Engineer: The target is a DUF967 domain protein from Agaricineae: MSAFPPIEVLAKEPQTLVFQSFTADSAWILGGILRQLSLEHPQPVAIRITHANGQVLFSTYTRPGTNPDSESWIARKTASVFRWGTSTLHLGQKLREKGHKGDRLSETMVIDDSKYACHGGGFPIKVQGVEGVVAVAVISGLAQTEDHAIVVEGIKKYLREVEKREI

The starting antibody Fv, numbered sequentially along each chain, is: VH: QVQLQQSGAELMKPGASVKISCKATGYPFKFSITEWVKQRPGHGLEWIGEINHLKDKTHYNEKFKGKATFTADKSSNTAYMQLSSLTSEDSAVYYCARTDLTTVPGMGYWGQGTSVTVSS VL: DIKMTQSPSSMYASLGERVTITCKASQDVYKDLNWFQQKPGKSPKTLIYRASRLKDGVPSRFSGSGSGQDYSLTISSLEYEDMGIYYCLQYYTLPWTFGSGTKLEIK

The predicted pose of the binder on its target:
Amino acid sequence: MSAFPPIEVLAKEPQTLVFQSFTADSAWILGGILRQLSLEHPQPVAIRITHANGQVLFSTYTRPGTNPDSESWIARKTASVFRWGTSTLHLGQKLREKGHKGDRLSETMVIDDSKYACHGGGFPIKVQGVEGVVAVAVISGLAQTEDHAIVVEGIKKYLREVEKREI
Amino acid sequence: QVQLQQSGAELMKPGASVKISCKATGYPFKFSITEWVKQRPGHGLEWIGEINHLKDKTHYNEKFKGKATFTADKSSNTAYMQLSSLTSEDSAVYYCARTDLTTVPGMGYWGQGTSVTVSS
Amino acid sequence: DIKMTQSPSSMYASLGERVTITCKASQDVYKDLNWFQQKPGKSPKTLIYRASRLKDGVPSRFSGSGSGQDYSLTISSLEYEDMGIYYCLQYYTLPWTFGSGTKLEIK
């Protein structure tokens, strides 16, 4: 079981991992990177990149053996990132730092838990000079710390190689 | 499948410039990265730098800044490396290689090499 | 810059022998390490990527392993066609850096 990252690391990731631009071509490359990283795991992994206007820019399952619960997890993680502008693992860690289990946002809020998640794997795509979350990348199917690690590593690889950022 | 065809051998005088081409056949050029590599006897393989074709962004190894310049022509799926102010130290075989972040990263496919000989 | 220390620099081995070549990185490269084979007069050929992933078309006698700073290429049963020079490459951080090579000869 991987330890949870420190909350200060999670808080900084969306502020540091900011894109210069993000297009459909960007989503294709990022989605492909995420797929390659996910294929190092034997379990099936759901991958989705959703634009703020609701368009699905990339979607795949890495292996057979998924079920429709994957779509519910994707939808809930996506909704949480658009609403709070940070990673879903960060949301869960904020609950744990306050002494809660970190499994449901209703632990501290009046909220519909069927619509939102605070399990790792959702991450905001932010673009320099653009207010708000432009898109959300979701990994779902592994332990939540592994789902989060894949999405962060994939974004870092994209920023290093496509945008030539020193990250 | 993916093939990288480089231009032919070059015999050059000191102080001249040479431009090496690397034509990719296969899909999709704009989603790939072209790496350039130098090989001299006794020096192994040296990474010169790269150009990603999505954003036309370059990165040069500090050792080759001012020596090498990368360009590309997307309409012909061809990458270029120009070597300037040639000296005998530039005599080597030069390779292009393809990096694809979504399939085989870190130089998954290689060109056949271009020999550059700088006469003294 | 990440220094890649490859060993041995050369070796002789017999047909059918198990061969292991190592690369040590001066810092963690997070499995962003490839292995290449270069036969005399030919361009390099990619064998292994992401430390352990066998490229399509490469014989299954080749395998890669390792993590962190320490990586290995193994040939389970040496064949004549495996003679050549083997290089590792880290591509975790720029500039990308190769190992110095291992010349493999059959006695």

Analyst: All structures and binding effects here are predictions rather than measurements, and they may be mistaken.

Engineer: What happens with heavy-chain F31L and T103S plus light-chain Y49F and R53H?

Analyst: Predicted binding stays about the same, so the starting design remains the incumbent. In CDR-H1, the smaller leucine keeps phenylalanine's contact with target D25 but loses W28 and I29. The CDR-H3 serine gains a backbone hydrogen bond with target Q36, and the CDR-L2 histidine hydrogen-bonds to target E40, which arginine only grazes. Light-chain framework position 49 skims target Q36 either way. Gains and losses may cancel.

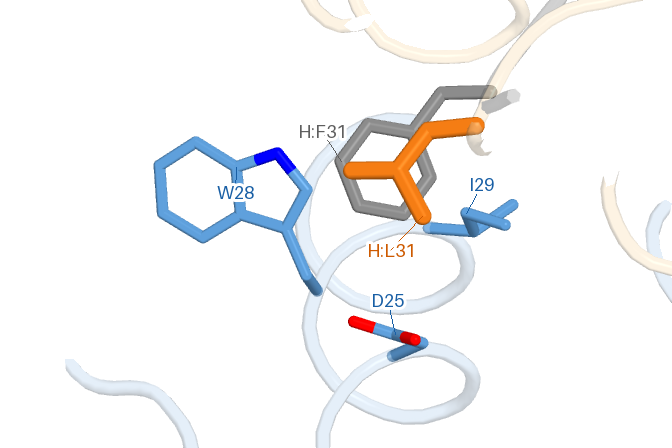
Heavy-chain F31L is shown with the old side chain gray, the new one orange, and target D25, W28 and I29 blue. Each close-up shows one of several predicted models, with close polar atoms joined by dashes; the text counts only contacts that most of the models share.

Engineer: How about heavy-chain E50L and K57R with light-chain D32E and Y92P?

Analyst: This variant is predicted to impair binding severely. Heavy-chain position 50 loses its salt bridge to target K164, light-chain position 32 loses its bridge to target K157, and proline gives up tyrosine's hydrogen bond and packing with target R160. The antibody shifts, bringing the new arginine and leucine to target E166 and I167. Losing partners for those basic target residues plausibly explains the damage.

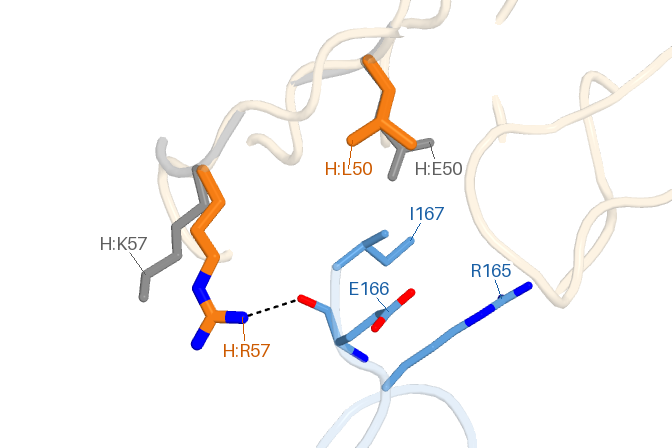
Heavy-chain K57R and E50L appear near target R165, E166 and I167, with the old binder overlaid on the new pose.

Engineer: And heavy-chain F31L, N52I and T58A with light-chain Y92R?

Analyst: Together they are predicted to improve binding, and all four enter the incumbent. The CDR-L3 arginine trades tyrosine's contacts with target R160 for a salt bridge to E153, despite the positive K157 and R160 nearby. In CDR-H2, isoleucine loses asparagine's hydrogen bond to the target E161 backbone but rests against K164 as well as V162, while alanine drops a faint contact with target K164. Heavy-chain L31 touches target D25 and W28. Charge pairing and nonpolar packing could both contribute.

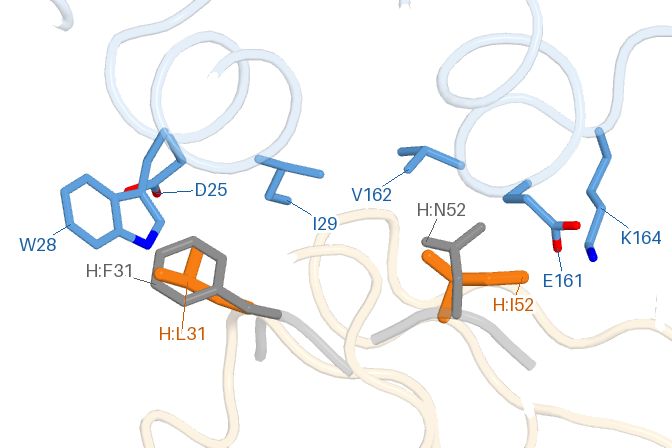
Heavy-chain F31L and N52I are shown with target D25, W28, I29, E161, V162 and K164.

Engineer: What does heavy-chain L31M do on that background?

Analyst: It leaves predicted binding essentially unchanged, and the incumbent keeps leucine. The longer, flexible methionine reaches target I29 in addition to D25 and W28, without evident benefit.

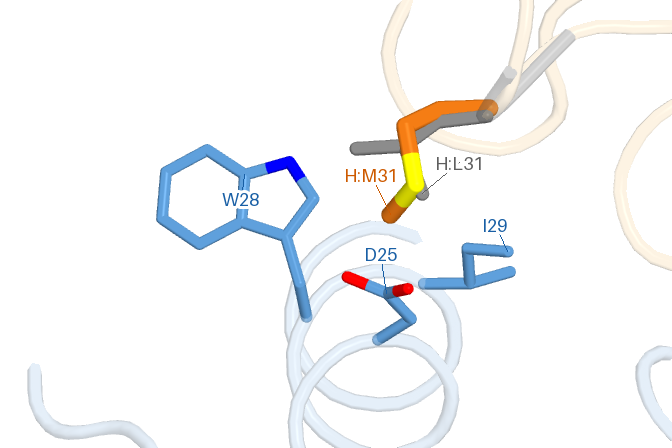
Heavy-chain L31M sits beside target D25, W28 and I29.

Engineer: What about light-chain L94I?

Analyst: The modelled complex is about as stable as before, so the swap is not kept. Both isomers only brush target K164 from CDR-L3, which probably leaves their different branching little to act on.

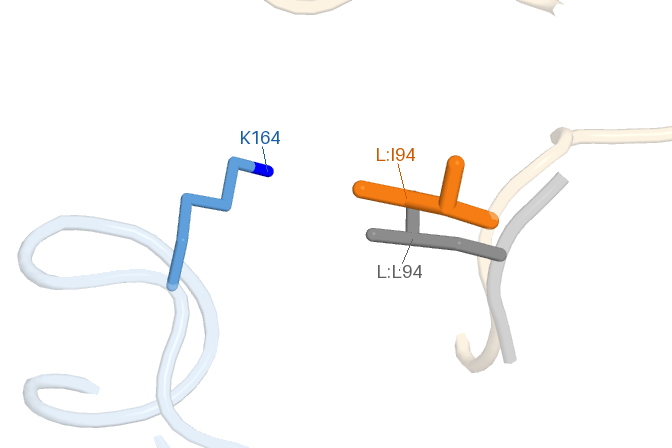
Light-chain L94I is drawn with target K164.

Engineer: And heavy-chain L31F, restoring the starting residue?

Analyst: No real change in binding is predicted, and leucine stays. The ring adds target I29 to leucine's contacts with D25 and W28. This reversal suggests that the earlier gain comes from somewhere among heavy-chain N52I, heavy-chain T58A and light-chain Y92R.

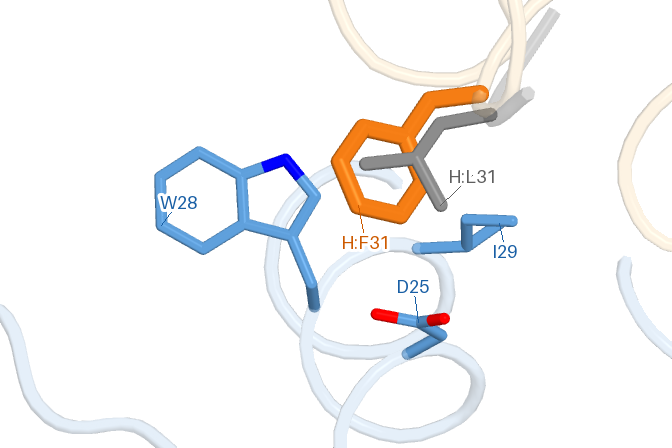
Heavy-chain L31F faces target D25, W28 and I29.

Engineer: How do heavy-chain L31T and T103L fare with light-chain D32G and R92G?

Analyst: They are predicted to destabilize the complex greatly. The antibody cannot be placed reliably, so its new contacts are unknown. In the incumbent, light-chain D32 pairs with target K157 and light-chain R92 with target E153. Glycines remove both charges and may loosen the loops. That is a plausible cause, though the heavy-chain swaps, near target W28 and Q36, could share the blame.

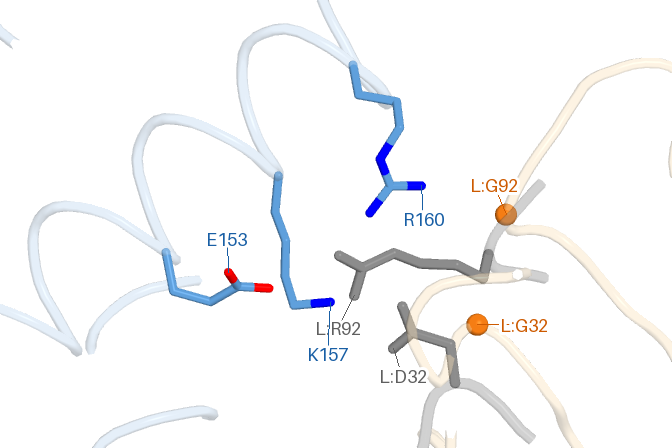
Light-chain R92G and D32G are shown with target E153, K157 and R160.

Engineer: What comes of heavy-chain E50L and L101W?

Analyst: The pair is predicted to impair binding sharply. Leucine at heavy-chain 50 forfeits the salt bridge to target K164 and finds no lasting partner. In CDR-H3, tryptophan keeps target I33 but exchanges I29 and E161 for Q36 and K157, and neighbouring heavy-chain T102 also loses target I29. The missing charge, the bulky ring or both may be responsible.

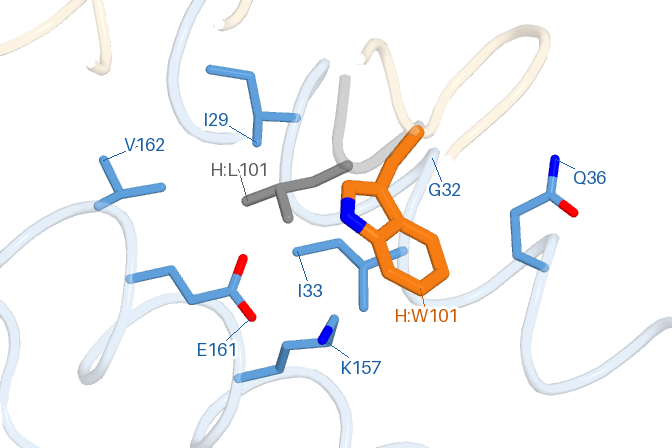
Heavy-chain L101W appears among target I29, I33, Q36, K157 and E161.

Engineer: Suppose heavy-chain L54I joins light-chain Y49H, Y91F and L94V?

Analyst: Predicted binding holds level, and the incumbent stands. The CDR-H2 isoleucine keeps target D25 and adds I29. Histidine loses a marginal contact with target Q36, while phenylalanine and valine graze target E161 and K164, respectively, as their predecessors do. These swaps are conservative or peripheral, which may be why the set is tolerated.

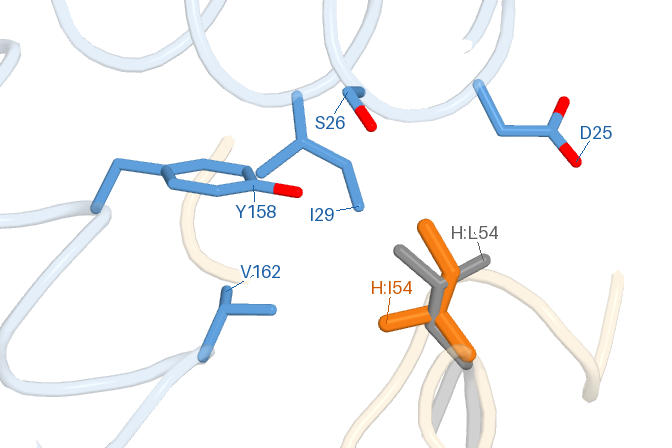
Heavy-chain L54I is drawn with target D25, S26, I29, Y158 and V162.

Engineer: What about heavy-chain L101Y alone?

Analyst: That swap is predicted to destabilize the complex. Tyrosine retains target I33 and E161, reaches K157 and hydrogen-bonds to E161, but it loses leucine's packing against I29. Tryptophan loses that contact too, so the site seems to suit a compact aliphatic side chain better than a large ring, even one offering a hydrogen bond.

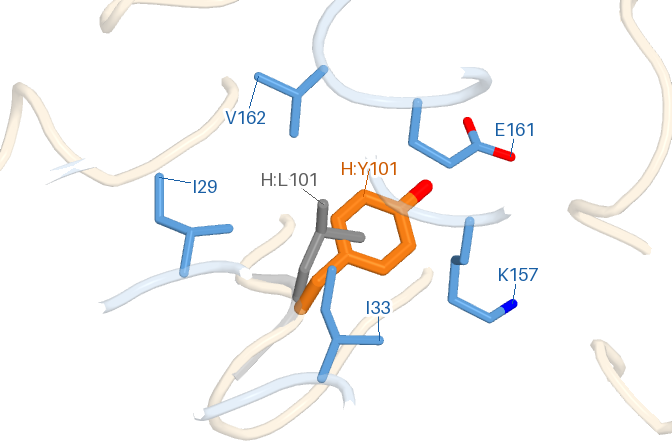
Heavy-chain L101Y is shown among target I29, I33, K157, E161 and V162.

Engineer: And heavy-chain I52Y and K55R with light-chain R50K and R53A?

Analyst: These are predicted to impair binding heavily, and no dependable arrangement of the complex emerges. In the incumbent, heavy-chain I52 and K55 both lie against target V162, and the lysine hydrogen-bonds to target S21, so larger residues might crowd that patch. Light-chain R50K keeps its charge but may alter the salt bridge to target E40, while alanine removes faint contacts with target Q36 and L39. The cause remains unresolved.

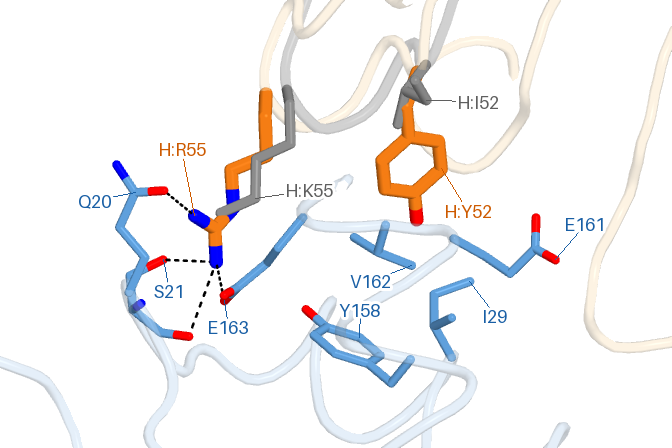
Heavy-chain K55R and I52Y appear with target S21, E161, V162 and E163.

Engineer: What does heavy-chain I33K do?

Analyst: It is predicted to stabilize the complex and joins the incumbent. Isoleucine hardly reaches target E161, whereas lysine extends from CDR-H1 to form a salt bridge with its side chain and a hydrogen bond with its backbone. Giving this acid a positive partner apparently outweighs any repulsion from target K164. Here the credit belongs to a single swap.

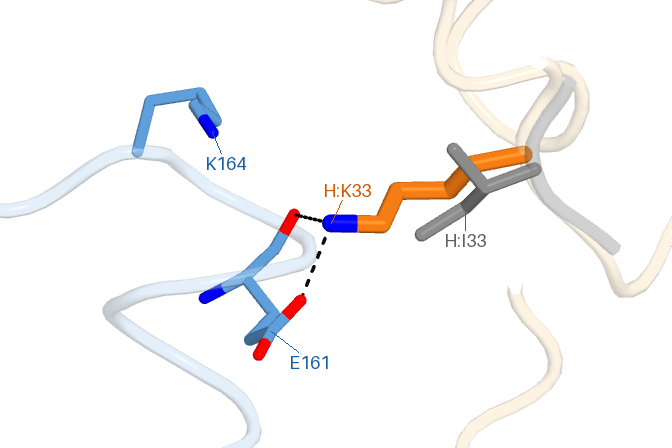
Heavy-chain I33K sits beside target E161 and K164.

Engineer: How about heavy-chain T103S and P105G?

Analyst: The variant is predicted to improve binding, and both swaps carry forward. Their own contacts explain little: serine skims target I33 and K157 as well as the Q36 that threonine grazes, and neither proline nor glycine holds a target contact. Nearby, however, heavy-chain L101 gains target V162, heavy-chain V104 settles against target Q36, and heavy-chain T102 forms a backbone-to-backbone hydrogen bond with target I33. Some contacts go, including heavy-chain K33's bond to the target backbone. Smaller, less constrained residues may let CDR-H3 seat better.

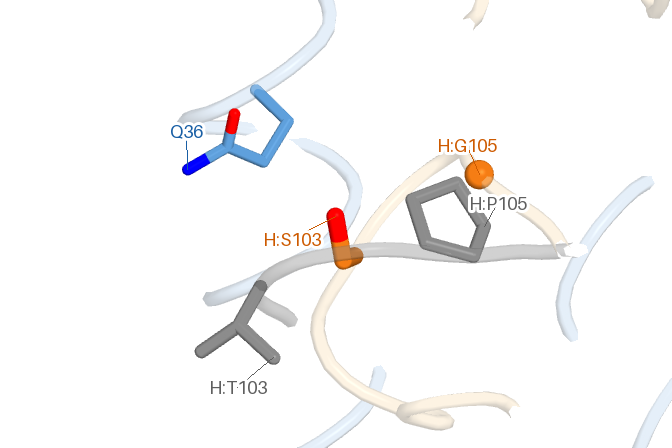
Heavy-chain T103S and P105G are drawn with target Q36.

Engineer: What happens with heavy-chain L31T and L54W?

Analyst: They are predicted to impair binding. Threonine only brushes target W28 and I29, where leucine packs, and tryptophan moves heavy-chain position 54 from target D25 to I29 and V162. The backbone bond between heavy-chain T102 and target I33 also disappears. Thinner hydrophobic cover or a disturbed CDR-H3 could account for the result.

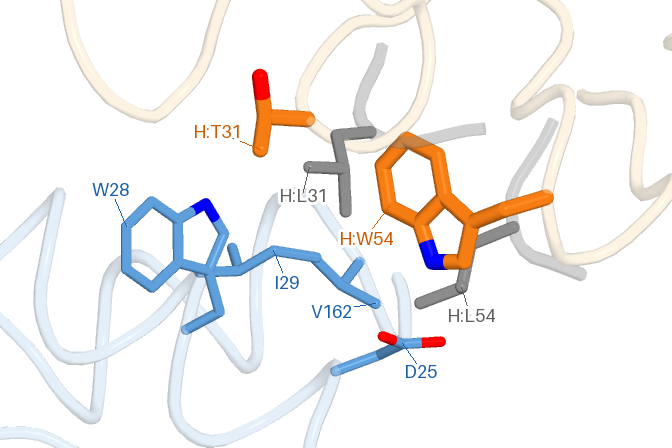
Heavy-chain L54W and L31T are shown with target D25, W28, I29 and V162.

Engineer: And heavy-chain L101I with light-chain D32E?

Analyst: This combination is predicted to destabilize the complex. Isoleucine retains target I29 and V162 and adds E161. The CDR-L1 glutamate keeps the salt bridge to target R160 and adds one to K157, while staying near the negative E153. The contacts do not explain the decline.

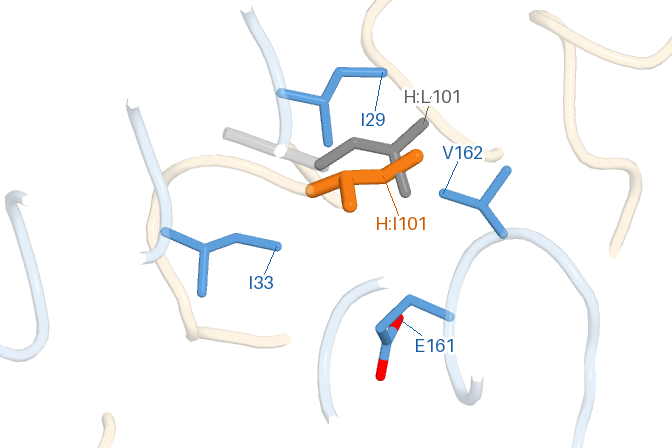
Heavy-chain L101I appears among target I29, I33, E161 and V162.

Engineer: What about light-chain R50Q and Y91W?

Analyst: The two are predicted to impair binding, so the incumbent stays. Arginine packs against target E40 and forms a salt bridge with it, whereas neutral glutamine scarcely reaches it. Tryptophan, like tyrosine, only skims target K157 and E161. The lost charge pair is the likelier cause, though it is not isolated.

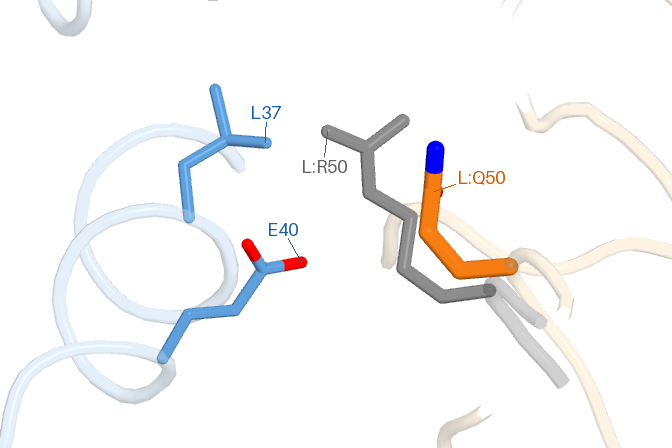
Light-chain R50Q is drawn with target L37 and E40.

Engineer: Which design comes out best overall?

Analyst: It carries heavy-chain F31L, I33K, N52I, T58A, T103S and P105G with light-chain Y92R. Together these are predicted to improve binding greatly over the start, and the interface is modelled with confidence. Its sequence is: VH: QVQLQQSGAELMKPGASVKISCKATGYPFKLSKTEWVKQRPGHGLEWIGEIIHLKDKAHYNEKFKGKATFTADKSSNTAYMQLSSLTSEDSAVYYCARTDLTSVGGMGYWGQGTSVTVSS VL: DIKMTQSPSSMYASLGERVTITCKASQDVYKDLNWFQQKPGKSPKTLIYRASRLKDGVPSRFSGSGSGQDYSLTISSLEYEDMGIYYCLQYRTLPWTFGSGTKLEIK

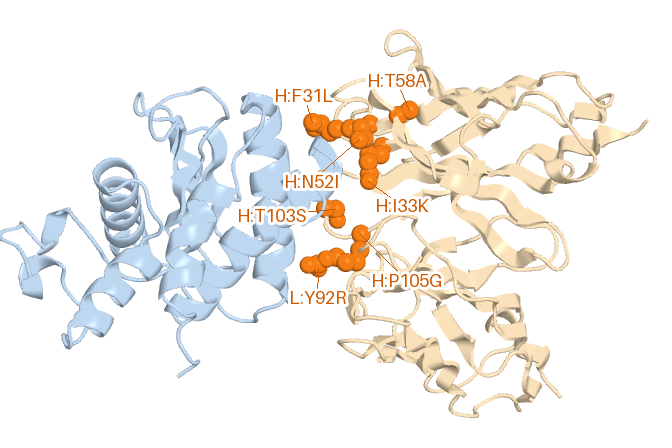
The whole final complex shows the target in pale blue, the binder in pale orange and the changed side chains as orange spheres.

Engineer: So what does this target want from a binder?

Analyst: The predictions favor charged partners around a nonpolar patch. Heavy-chain K30, K33 and E50 pair with target D25, E161 and K164, respectively, and light-chain D32, R50 and R92 with target R160, E40 and E153. Of these, only heavy-chain K33 has its benefit isolated.

For packing, they favor leucine at heavy-chain 101 against target I29 and V162, and leucine, methionine or phenylalanine at heavy-chain 31 against target W28. Medium-sized aliphatic residues fit heavy-chain 52 and 54. Heavy-chain S103 and G105 are favored as a pair, perhaps because they let their neighbours settle onto the target helix.

They argue against large aromatics at heavy-chain 101 and, from combined swaps only, against enlarging heavy-chain 52 or 54 or removing the salt-bridging charges. Extra contacts alone do not guarantee better predicted binding.